# Antibody mutations against a putative pterin-4-alpha-carbinolamine dehydratase

The target is a putative pterin-4-alpha-carbinolamine dehydratase from Micrococcaceae: MSPDEVLNTEELERNLQRLPGWSYEAGTLRTRVACASAQQAIDLFAEIAELAQQAEHHPDVDWRFDKLLIALTSHDVGGKITARDVALAQQISHAVLAAQADLG

The starting Fv, with its heavy chain (HC) and light chain (LC) each numbered sequentially: VH: EVQLVQSGAEVKKPGSSVKVSCKASGGTFSNAVVSWVRQAPGQGLEWMGVIYPILGDTNYAQKFQGRVTITADESTSTAYMELSSLRSEDTAVYYCARMGTAKEEKKKGYYWGQGTLVTVSS VL: NFMLTQPHSVSESPGKTVTISCTRSSGKIFTNRVQWYQQRPGSAPTTVIYDKNNRPSGVPDRFSGSIDSSSNSASLTISGLKTEDEADYYCQSNDALTQHMVFGGGTKLTVL

Computed backbone of the complex, before any changes:
Amino acid sequence: MSPDEVLNTEELERNLQRLPGWSYEAGTLRTRVACASAQQAIDLFAEIAELAQQAEHHPDVDWRFDKLLIALTSHDVGGKITARDVALAQQISHAVLAAQADLG
Amino acid sequence: EVQLVQSGAEVKKPGSSVKVSCKASGGTFSNAVVSWVRQAPGQGLEWMGVIYPILGDTNYAQKFQGRVTITADESTSTAYMELSSLRSEDTAVYYCARMGTAKEEKKKGYYWGQGTLVTVSS
Amino acid sequence: NFMLTQPHSVSESPGKTVTISCTRSSGKIFTNRVQWYQQRPGSAPTTVIYDKNNRPSGVPDRFSGSIDSSSNSASLTISGLKTEDEADYYCQSNDALTQHMVFGGGTKLTVL
């Protein structure tokens, strides 16, 4: 699947099964990250920023003390989910789990 | 407290395969991140790969790509590492290392198994 | 893709303080989580520091970790050195893009 290809309903459902801790709402993939401290949240946000820069694809991130609220969508295709959103969500999941933070 | 218990030592011939198990007791397996690390005699620690059991994802060091397979069985809280096409330089102690969870604050950081000696000789 | 460089060995007397360095070759160390492992002869590694400066429960407070951004390095400091601290020490950090674990070469601590 090309990185710009919009996922249909069946593709989205299959990918969501492989993204535990993520939910879909109105063209957006969303998750909540719970860290053990504000410092852990800061460090994890820096890692997510590095992922986003490398992917040239950026989530909305809302930092609240020891939590990160993360939302992904592809604005260039009208606020829909593409393979880029799914790929970045997977990388974020790896970073969150490796940091001993809670995903979902 | 989380404990990682690995399978026993093995002696293998060149060209064969070995499968090492790592069973966790205590803690939550579904949030685990399980890495496999080896140590040749007199050498340092060498990362082989990782599995994210809740995601079903694996990632391998380039050196072992094509020879290593890491799997997990969540029902038994056990991870496995299989290394194929063994050579004498694969003689090492193989460790599993598992991330703690945020709910178990006393257990944050990696927990290590006791190690499994794999000797490859003819 | 980076390396972590540690001194091969350090030594110090009981009761004194020792510091083991871990220098990252490329990329910024302060954006990464750094772990420190202790390995006694014949034993598996154990975690003494995670996430730069946190101690797992049961690790004495004489063990501490720090980051120095200007030298792109992490340090493990052991104060009130005891003979039981004689071991190999490894630093480790993940590549932020891949989450591959990268280990330092290890430092043998001798307590004289």
């Amino acid at each position: 699947m090309s990185p710009d290809e919009v996922l249909n309903t069946e593709e989205l459902e299959r990918n969501l099964q492989r993204l535990p801790g993520w939910s879909y709402e109105a063209g957006t993939l969303r998750t909540r990250v719970a860290c053990a401290s504000a410092q852990q949240a800061i460090d994890l946000f820096a890692e997510i920023a590095e992922l986003a820069q490398q992917a040239e694809h950026h989530p909305d991130v809302d930092w609240r003390f020891d939590k990160l609220l993360i939302a992904l969508t592809s604005h260039d295709v009208g606020g829909k989910i593409t393979a880029r959103d799914v790929a970045l969500a997977q990388q974020i999941s790896h970073a969150v789990l490796a940091a001993q933070a809670d995903l979902g | 407290e989380v404990q990682l218990v690995q399978s026993g030592a093995e002696v293998k011939k060149p060209g064969s395969s070995v499968k090492v198990s790592c069973k966790a007791s205590g803690g939550t397996f579904s949030n685990a991140v399980v890495s496999w690390v080896r140590q040749a005699p007199g050498q340092g620690l060498e990362w082989m790969g990782v599995i994210y059991p809740i995601l079903g994802d694996t990632n391998y060091a380039q050196k072992f790509q094509g020879r290593v397979t890491i799997t997990a069985d969540e029902s038994t809280s056990t991870a496995y590492m299989e290394l194929s096409s063994l050579r004498s330089e694969d003689t090492a102690v193989y460790y599993c290392a598992r991330m703690g969870t945020a709910k178990e604050e006393k257990k944050k950081g990696y927990y290590w198994g006791q190690g499994t000696l794999v000797t490859v000789s003819s | 893709n980076f390396m972590l460089t540690q001194p091969h060995s350090v030594s110090e007397s009981p009761g004194k303080t020792v510091t083991i360095s871990c220098t990252r070759s490329s990329g910024k160390i302060f954006t990464n989580r750094v772990q420190w492992y202790q390995q006694r002869p014949g034993s598996a590694p154990t975690t003494v520091i995670y996430d730069k400066n946190n101690r797992p429960s049961g690790v004495p407070d004489r063990f501490s970790g720090s980051i120095d951004s200007s030298s792109n390095s992490a340090s493990l400091t052991i104060s009130g050195l005891k003979t039981e601290d004689e071991a190999d020490y490894y630093c480790q950090s993940n590549d932020a893009l891949t989450q591959h674990m990268v280990f330092g070469g290890g430092t043998k601590l001798t307590v004289l």

All structures and changes in binding described here are computed, not measured.

## LC Q99H

With LC Q99H in place, the binder appears to fall far short of the starting design in predicted binding. In CDR-L3, Gln99 hydrogen-bonds to target Glu47 and rests against target His94, Ala95 and Ala98. Histidine keeps only His94 and Ala95, and LC Leu97 loses touch with target Glu50. The rigid ring probably cannot reach the carboxylate as the flexible amide does.

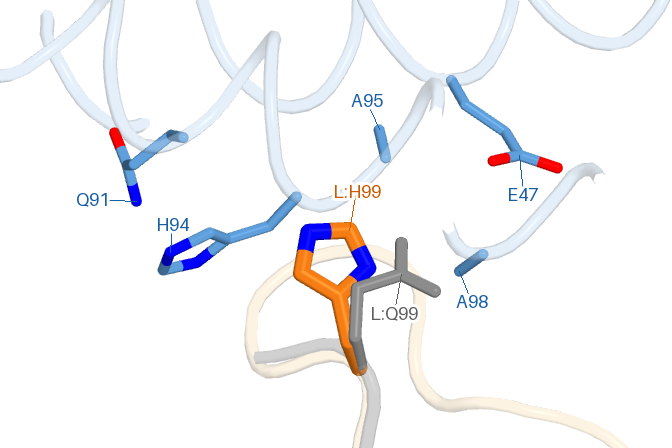
LC Q99H, with the old side chain in gray, the new one in orange, and target residues including Glu47, His94 and Ala95 in blue. These views use one predicted model apiece and draw its polar contacts as dashes; the discussion ignores those that don't recur across predictions.

## LC R33P

Against the current lead, still the starting design, LC R33P is predicted to lose heavily on binding. Arg33 in CDR-L1 forms a salt bridge with target Glu47 and touches target Ala99. Proline makes no stable contact, and LC Leu97 again loses target Glu50. Removing the charge pair is the probable cost, though proline may also distort the loop.

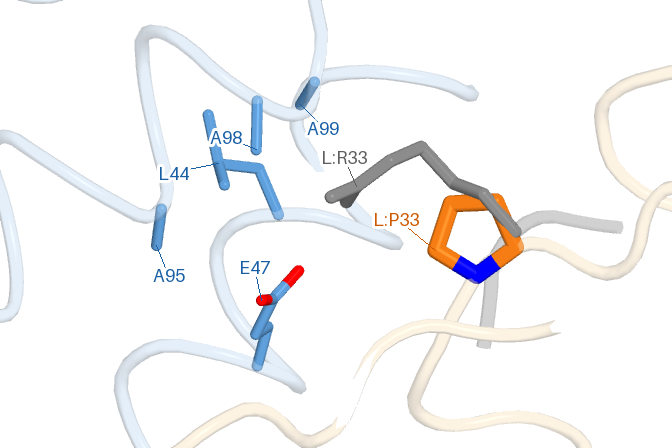
LC R33P near target Glu47 and Ala99.

## HC I54L + HC L55I + LC Y50T

With HC I54L + HC L55I + LC Y50T, predicted affinity for the target falls sharply. In CDR-H2, Leu54 meets target Leu97 more fully, while Ile55 keeps target Pro20 and Leu97 but gives up Ser93. The LC framework mutation removes a glancing contact with target Gln100. These small shifts do not explain so large a drop, and no single mutation can be blamed.

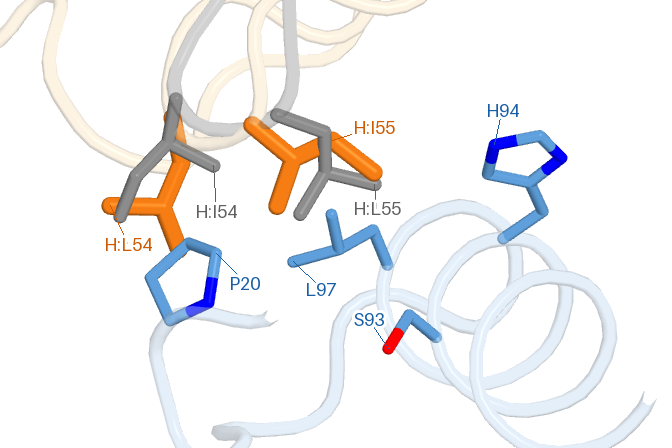
HC I54L + L55I beside target Pro20, Ser93, His94 and Leu97.

## LC A96S

With LC A96S in place, the binder is predicted to underperform the current lead. Ala96 in CDR-L3 sits against target Glu47. Serine hydrogen-bonds to target Glu50 instead, and neighboring LC Leu97 comes away from target Glu50 and Leu51. The new bond apparently does not repay the lost packing.

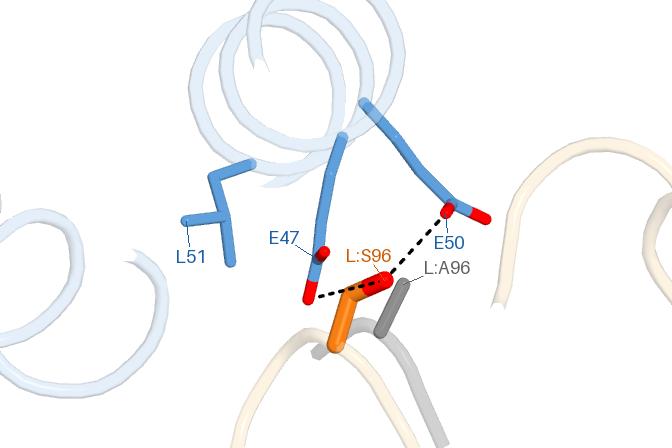
LC A96S with target Glu47, Glu50 and Leu51.

## LC Q99R

Against the current lead, LC Q99R is expected to lose on binding. Arginine could in principle pair with target Glu47, but it hydrogen-bonds to target His94 and abandons Glu47, Ala95 and Ala98. His94 also trades packing with HC Asp57 for HC Leu55. Together with the histidine mutant, this suggests that the site needs glutamine's particular length and amide.

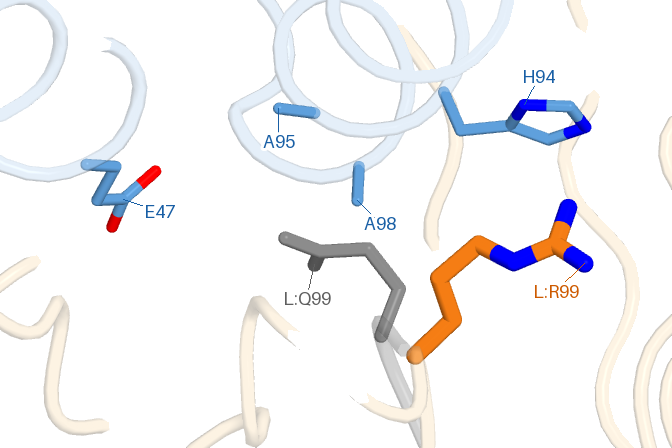
LC Q99R among target Glu47, His94, Ala95 and Ala98.

## HC P53L + D57T + T101G

With HC P53L + D57T + T101G, predicted affinity rises, and this mutant becomes the current lead. In CDR-H2, Thr57 preserves aspartate's hydrogen bond and packing with target His94, while Leu53, like the proline before it, has no lasting target contact. Gly101 in CDR-H3 newly grazes target Gln100. HC Ile54 now settles against target Leu97, and HC Leu55 against target His94. A better-seated CDR-H2 may explain the gain, but this comparison cannot divide the credit.

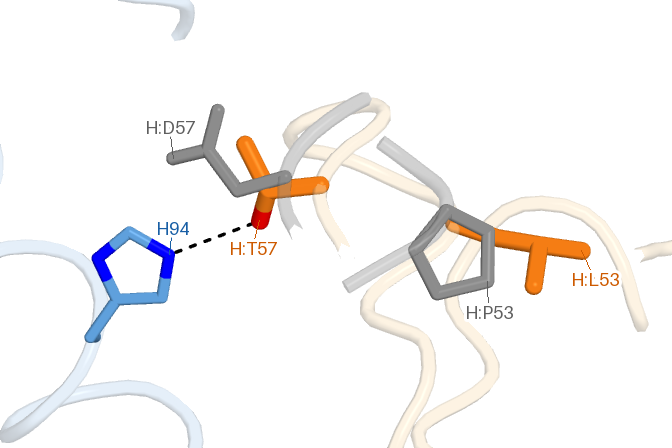
HC P53L + D57T with target His94.

## HC M99S + LC R33P + LC L97P

With HC M99S + LC R33P + LC L97P in place, the binder is expected to trail the current lead badly. HC Ser99 in CDR-H3 keeps target Gln100 but loses Ala98. LC Pro33 forfeits the salt bridge to target Glu47 and a hydrogen bond to the backbone of target Gln40. LC Pro97 in CDR-L3 loses target Glu50 while its backbone bonds to target Gln91. This and other new contacts, including LC Asn32 to target Glu47, seem not to compensate. R33P is a plausible contributor, given its earlier result alone.

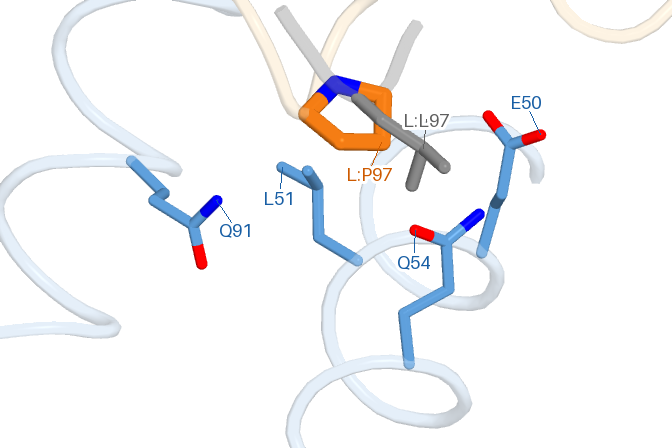
LC L97P beside target Glu50, Leu51, Gln54 and Gln91.

## LC N54Q

Against the current lead, LC N54Q is predicted to lose on binding. Asn54 in CDR-L2 only brushes target Gln40, and the longer glutamine holds no contact. So faint an interaction does not readily explain the loss.

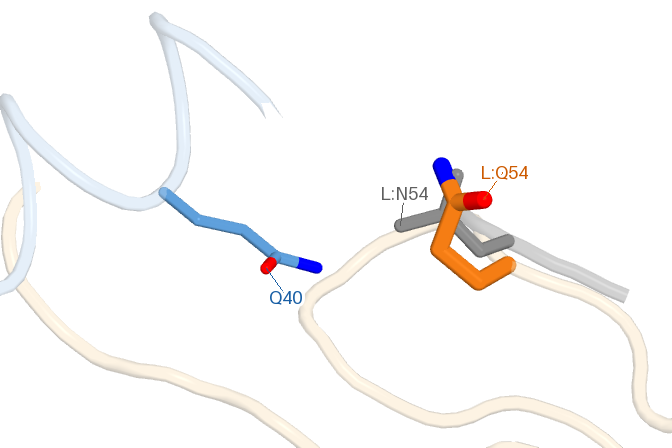
LC N54Q near target Gln40.

## LC T31I

With LC T31I, computed affinity falls. Thr31 in CDR-L1 lies against target Ala46. Isoleucine keeps that contact and reaches target Glu47, which LC Ala96 no longer touches. A purely hydrophobic side chain may be a poor match for this acidic surface.

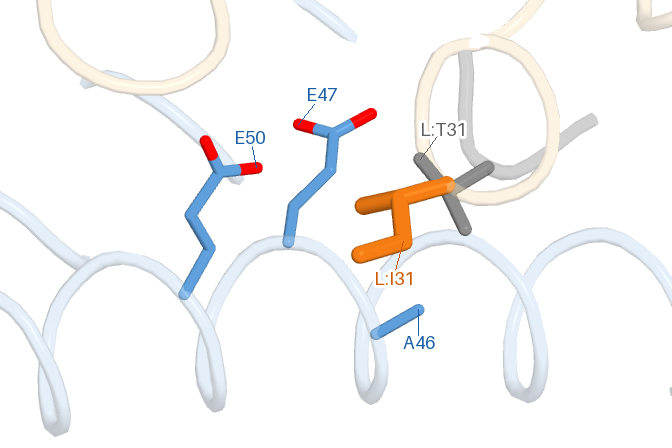
LC T31I with target Ala46, Glu47 and Glu50.

## LC T31V

With LC T31V in place, the modelled binder appears to underperform the current lead. Valine is close to threonine in shape and still touches target Ala46, so the contacts offer no explanation. Both valine and isoleucine lack the hydroxyl, suggesting that polarity matters here even without a hydrogen bond to the target.

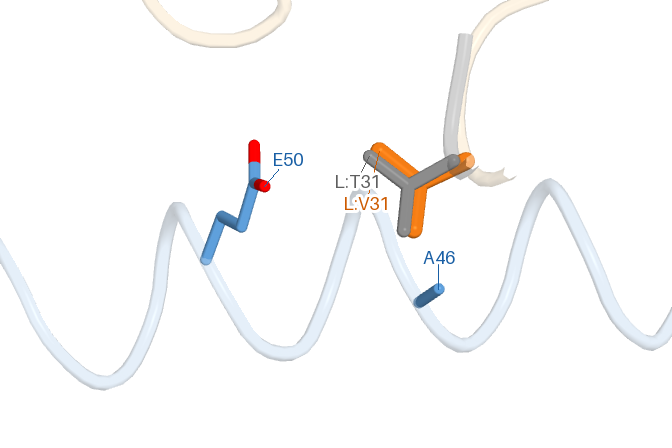
LC T31V with target Ala46 and Glu50.

## HC Y52N

Against the current lead, HC Y52N is expected to lose on binding by a wide margin. Tyr52 in CDR-H2 lies across target His94 and Leu97. The mutant cannot be placed reliably on the target, so its contacts are unknown. The aromatic ring probably supplies a broad surface that a small amide cannot replace.

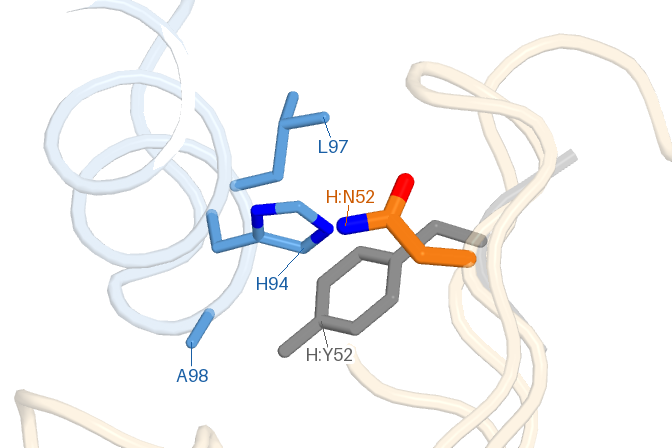
HC Y52N, overlaid on the earlier design's pose, with target His94, Leu97 and Ala98.

## HC T57D

With the reversion HC T57D, predicted affinity drops. Aspartate hydrogen-bonds to target Gln90 as well as His94, but lacks threonine's packing against His94. HC Leu55 also leaves that histidine, and HC Gly109 loses its backbone bond to target Gln100. This isolates Thr57 as useful in the current lead, perhaps because close fit matters more here than added hydrogen bonding.

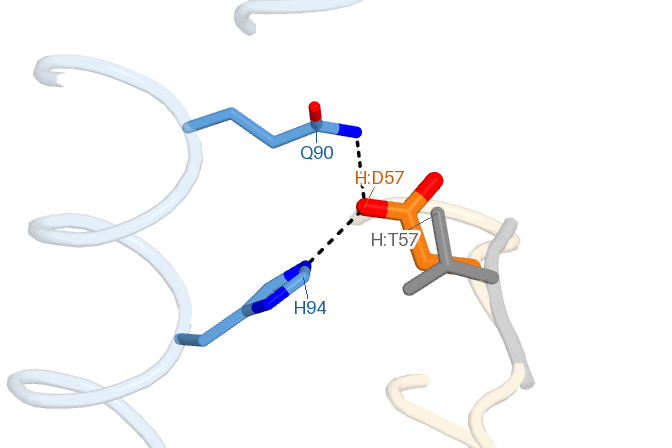
HC T57D beside target Gln90 and His94.

## LC N32K

With LC N32K in place, the binder is predicted to outbind the current lead, and the mutation is carried forward. Asn32 in CDR-L1 has no persistent target contact, whereas lysine forms a salt bridge with target Glu50. Its long, positive side chain seems to exploit the acidic helix face without displacing existing contacts.

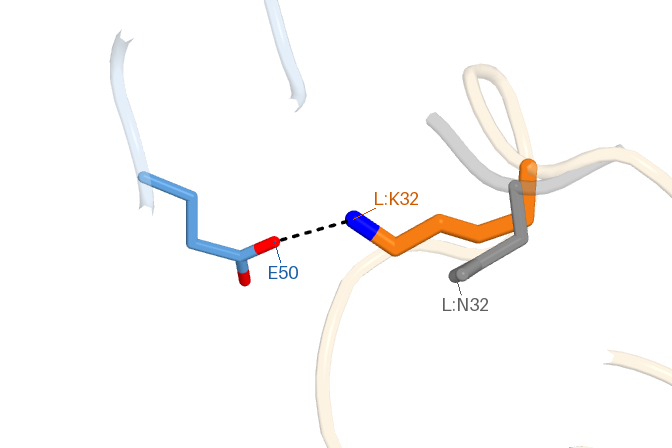
LC N32K with target Glu50.

## HC K107L

Against the current lead, HC K107L wins on predicted binding, and it too is kept. Lys107 in CDR-H3 makes no stable contact, while Leu107 forms a backbone hydrogen bond to target Gln100. HC Ala102 now meets target Asp102, HC Lys103 forms a salt bridge with the same aspartate, and LC Thr31 reaches target Asp43. The leucine side chain may therefore act indirectly, by favoring a different loop conformation.

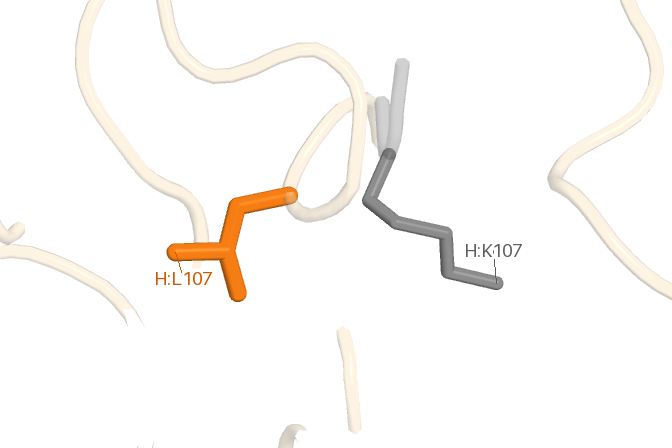
HC K107L, with the old binder overlaid on the new pose and no target residue close enough to draw.

## HC T57N + HC K108N + LC R33D

With HC T57N + HC K108N + LC R33D, predicted affinity falls steeply. In the current lead, HC Thr57 bonds to target His94, HC Lys108 in CDR-H3 skims target Gln100, and LC Arg33 pairs with target Glu47. The mutant has no dependable bound structure. Repulsion between LC Asp33 and target Glu47 is a reasonable suspicion, but the other mutations may share the cost.

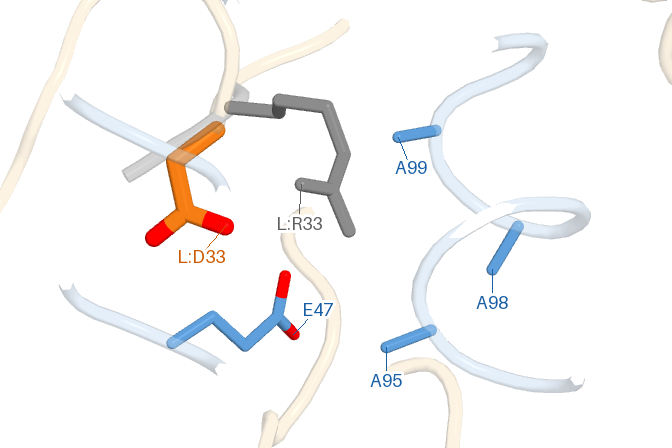
LC R33D, overlaid on the earlier design's pose, with target Glu47, Ala95, Ala98 and Ala99.

## LC K52R

With LC K52R in place, the binder appears to match the current lead in predicted binding, and lysine stays. Either residue at this CDR-L2 position forms a salt bridge with target Asp43. Arginine adds contact with target Gln39, while LC Thr31 loses target Asp43. The shared positive charge seems to be what counts.

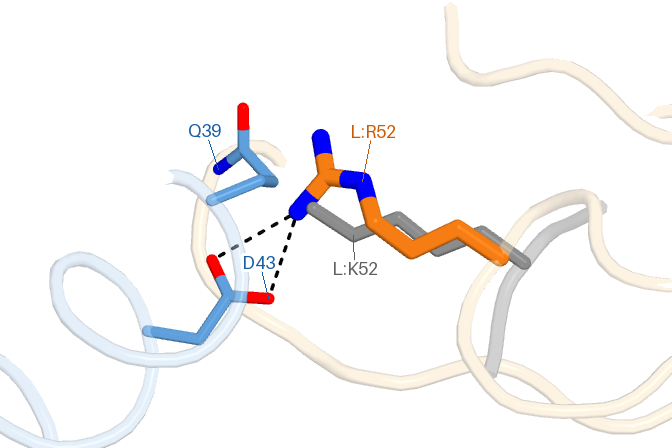
LC K52R beside target Gln39 and Asp43.

## LC K52Y

Against the current lead, LC K52Y loses on computed binding. Tyrosine gives up the salt bridge to target Asp43 and finds no stable replacement. CDR-L1 contacts also shift: LC Phe30 takes over target Ala46, LC Thr31 moves to target Glu47, and LC Lys32 leaves its salt bridge with target Glu50 to lie against Asp43. Alongside the arginine mutant, this points to a need for positive charge at LC position 52.

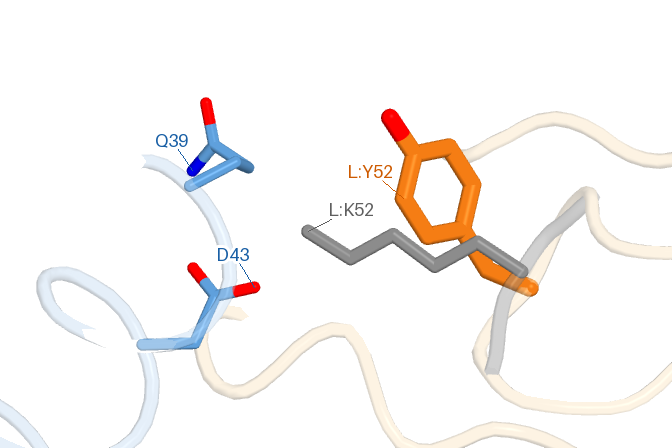
LC K52Y beside target Gln39 and Asp43.

## HC P53L + D57T + T101G + K107L with LC N32K

The best design overall carries HC P53L + D57T + T101G + K107L and LC N32K. It is predicted to bind far better than the starting design, and its interface is modelled with confidence.

Its sequence: VH: EVQLVQSGAEVKKPGSSVKVSCKASGGTFSNAVVSWVRQAPGQGLEWMGVIYLILGTTNYAQKFQGRVTITADESTSTAYMELSSLRSEDTAVYYCARMGGAKEEKLKGYYWGQGTLVTVSS VL: NFMLTQPHSVSESPGKTVTISCTRSSGKIFTKRVQWYQQRPGSAPTTVIYDKNNRPSGVPDRFSGSIDSSSNSASLTISGLKTEDEADYYCQSNDALTQHMVFGGGTKLTVL

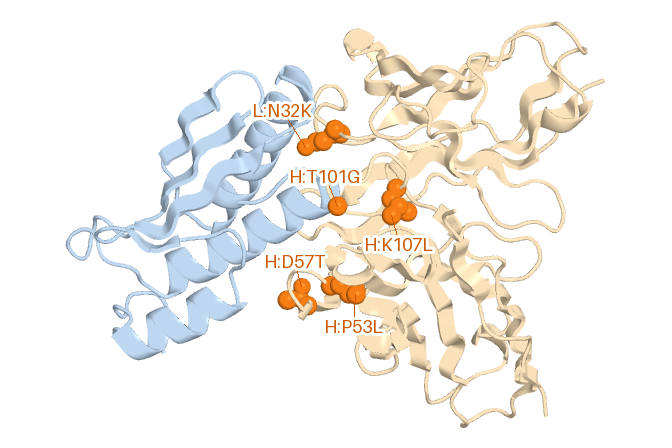
The whole final complex, with the target in pale blue, the binder in pale orange and side chains that differ from the start as orange spheres.

Along the target's acidic helix, the predictions favor long, positive side chains: lysine or arginine at LC 52 for target Asp43, LC Arg33 for target Glu47, and LC Lys32 for target Glu50. Around these, they favor the amide of LC Gln99, a polar LC Thr31 and a small LC Ala96, with LC Leu97 lying against target Glu50, Leu51 and Gln54.

At target His94 and Leu97, they favor close packing from aromatic HC Tyr52, aliphatic HC Ile54 and Leu55, and neutral HC Thr57. In the target loop beyond, the preferred model holds Gln100 through backbone bonds from HC Gly100, Leu107 and Gly109, and pairs target Asp102 with HC Lys103.

The predictions argue against removing the positive charge at LC 33 or 52, replacing HC Tyr52 with a small polar residue, making LC 31 hydrophobic, or putting histidine or arginine at LC 99. They also disfavor hydrogen bonds that come at the expense of packing, as with LC Ser96 and HC Asp57.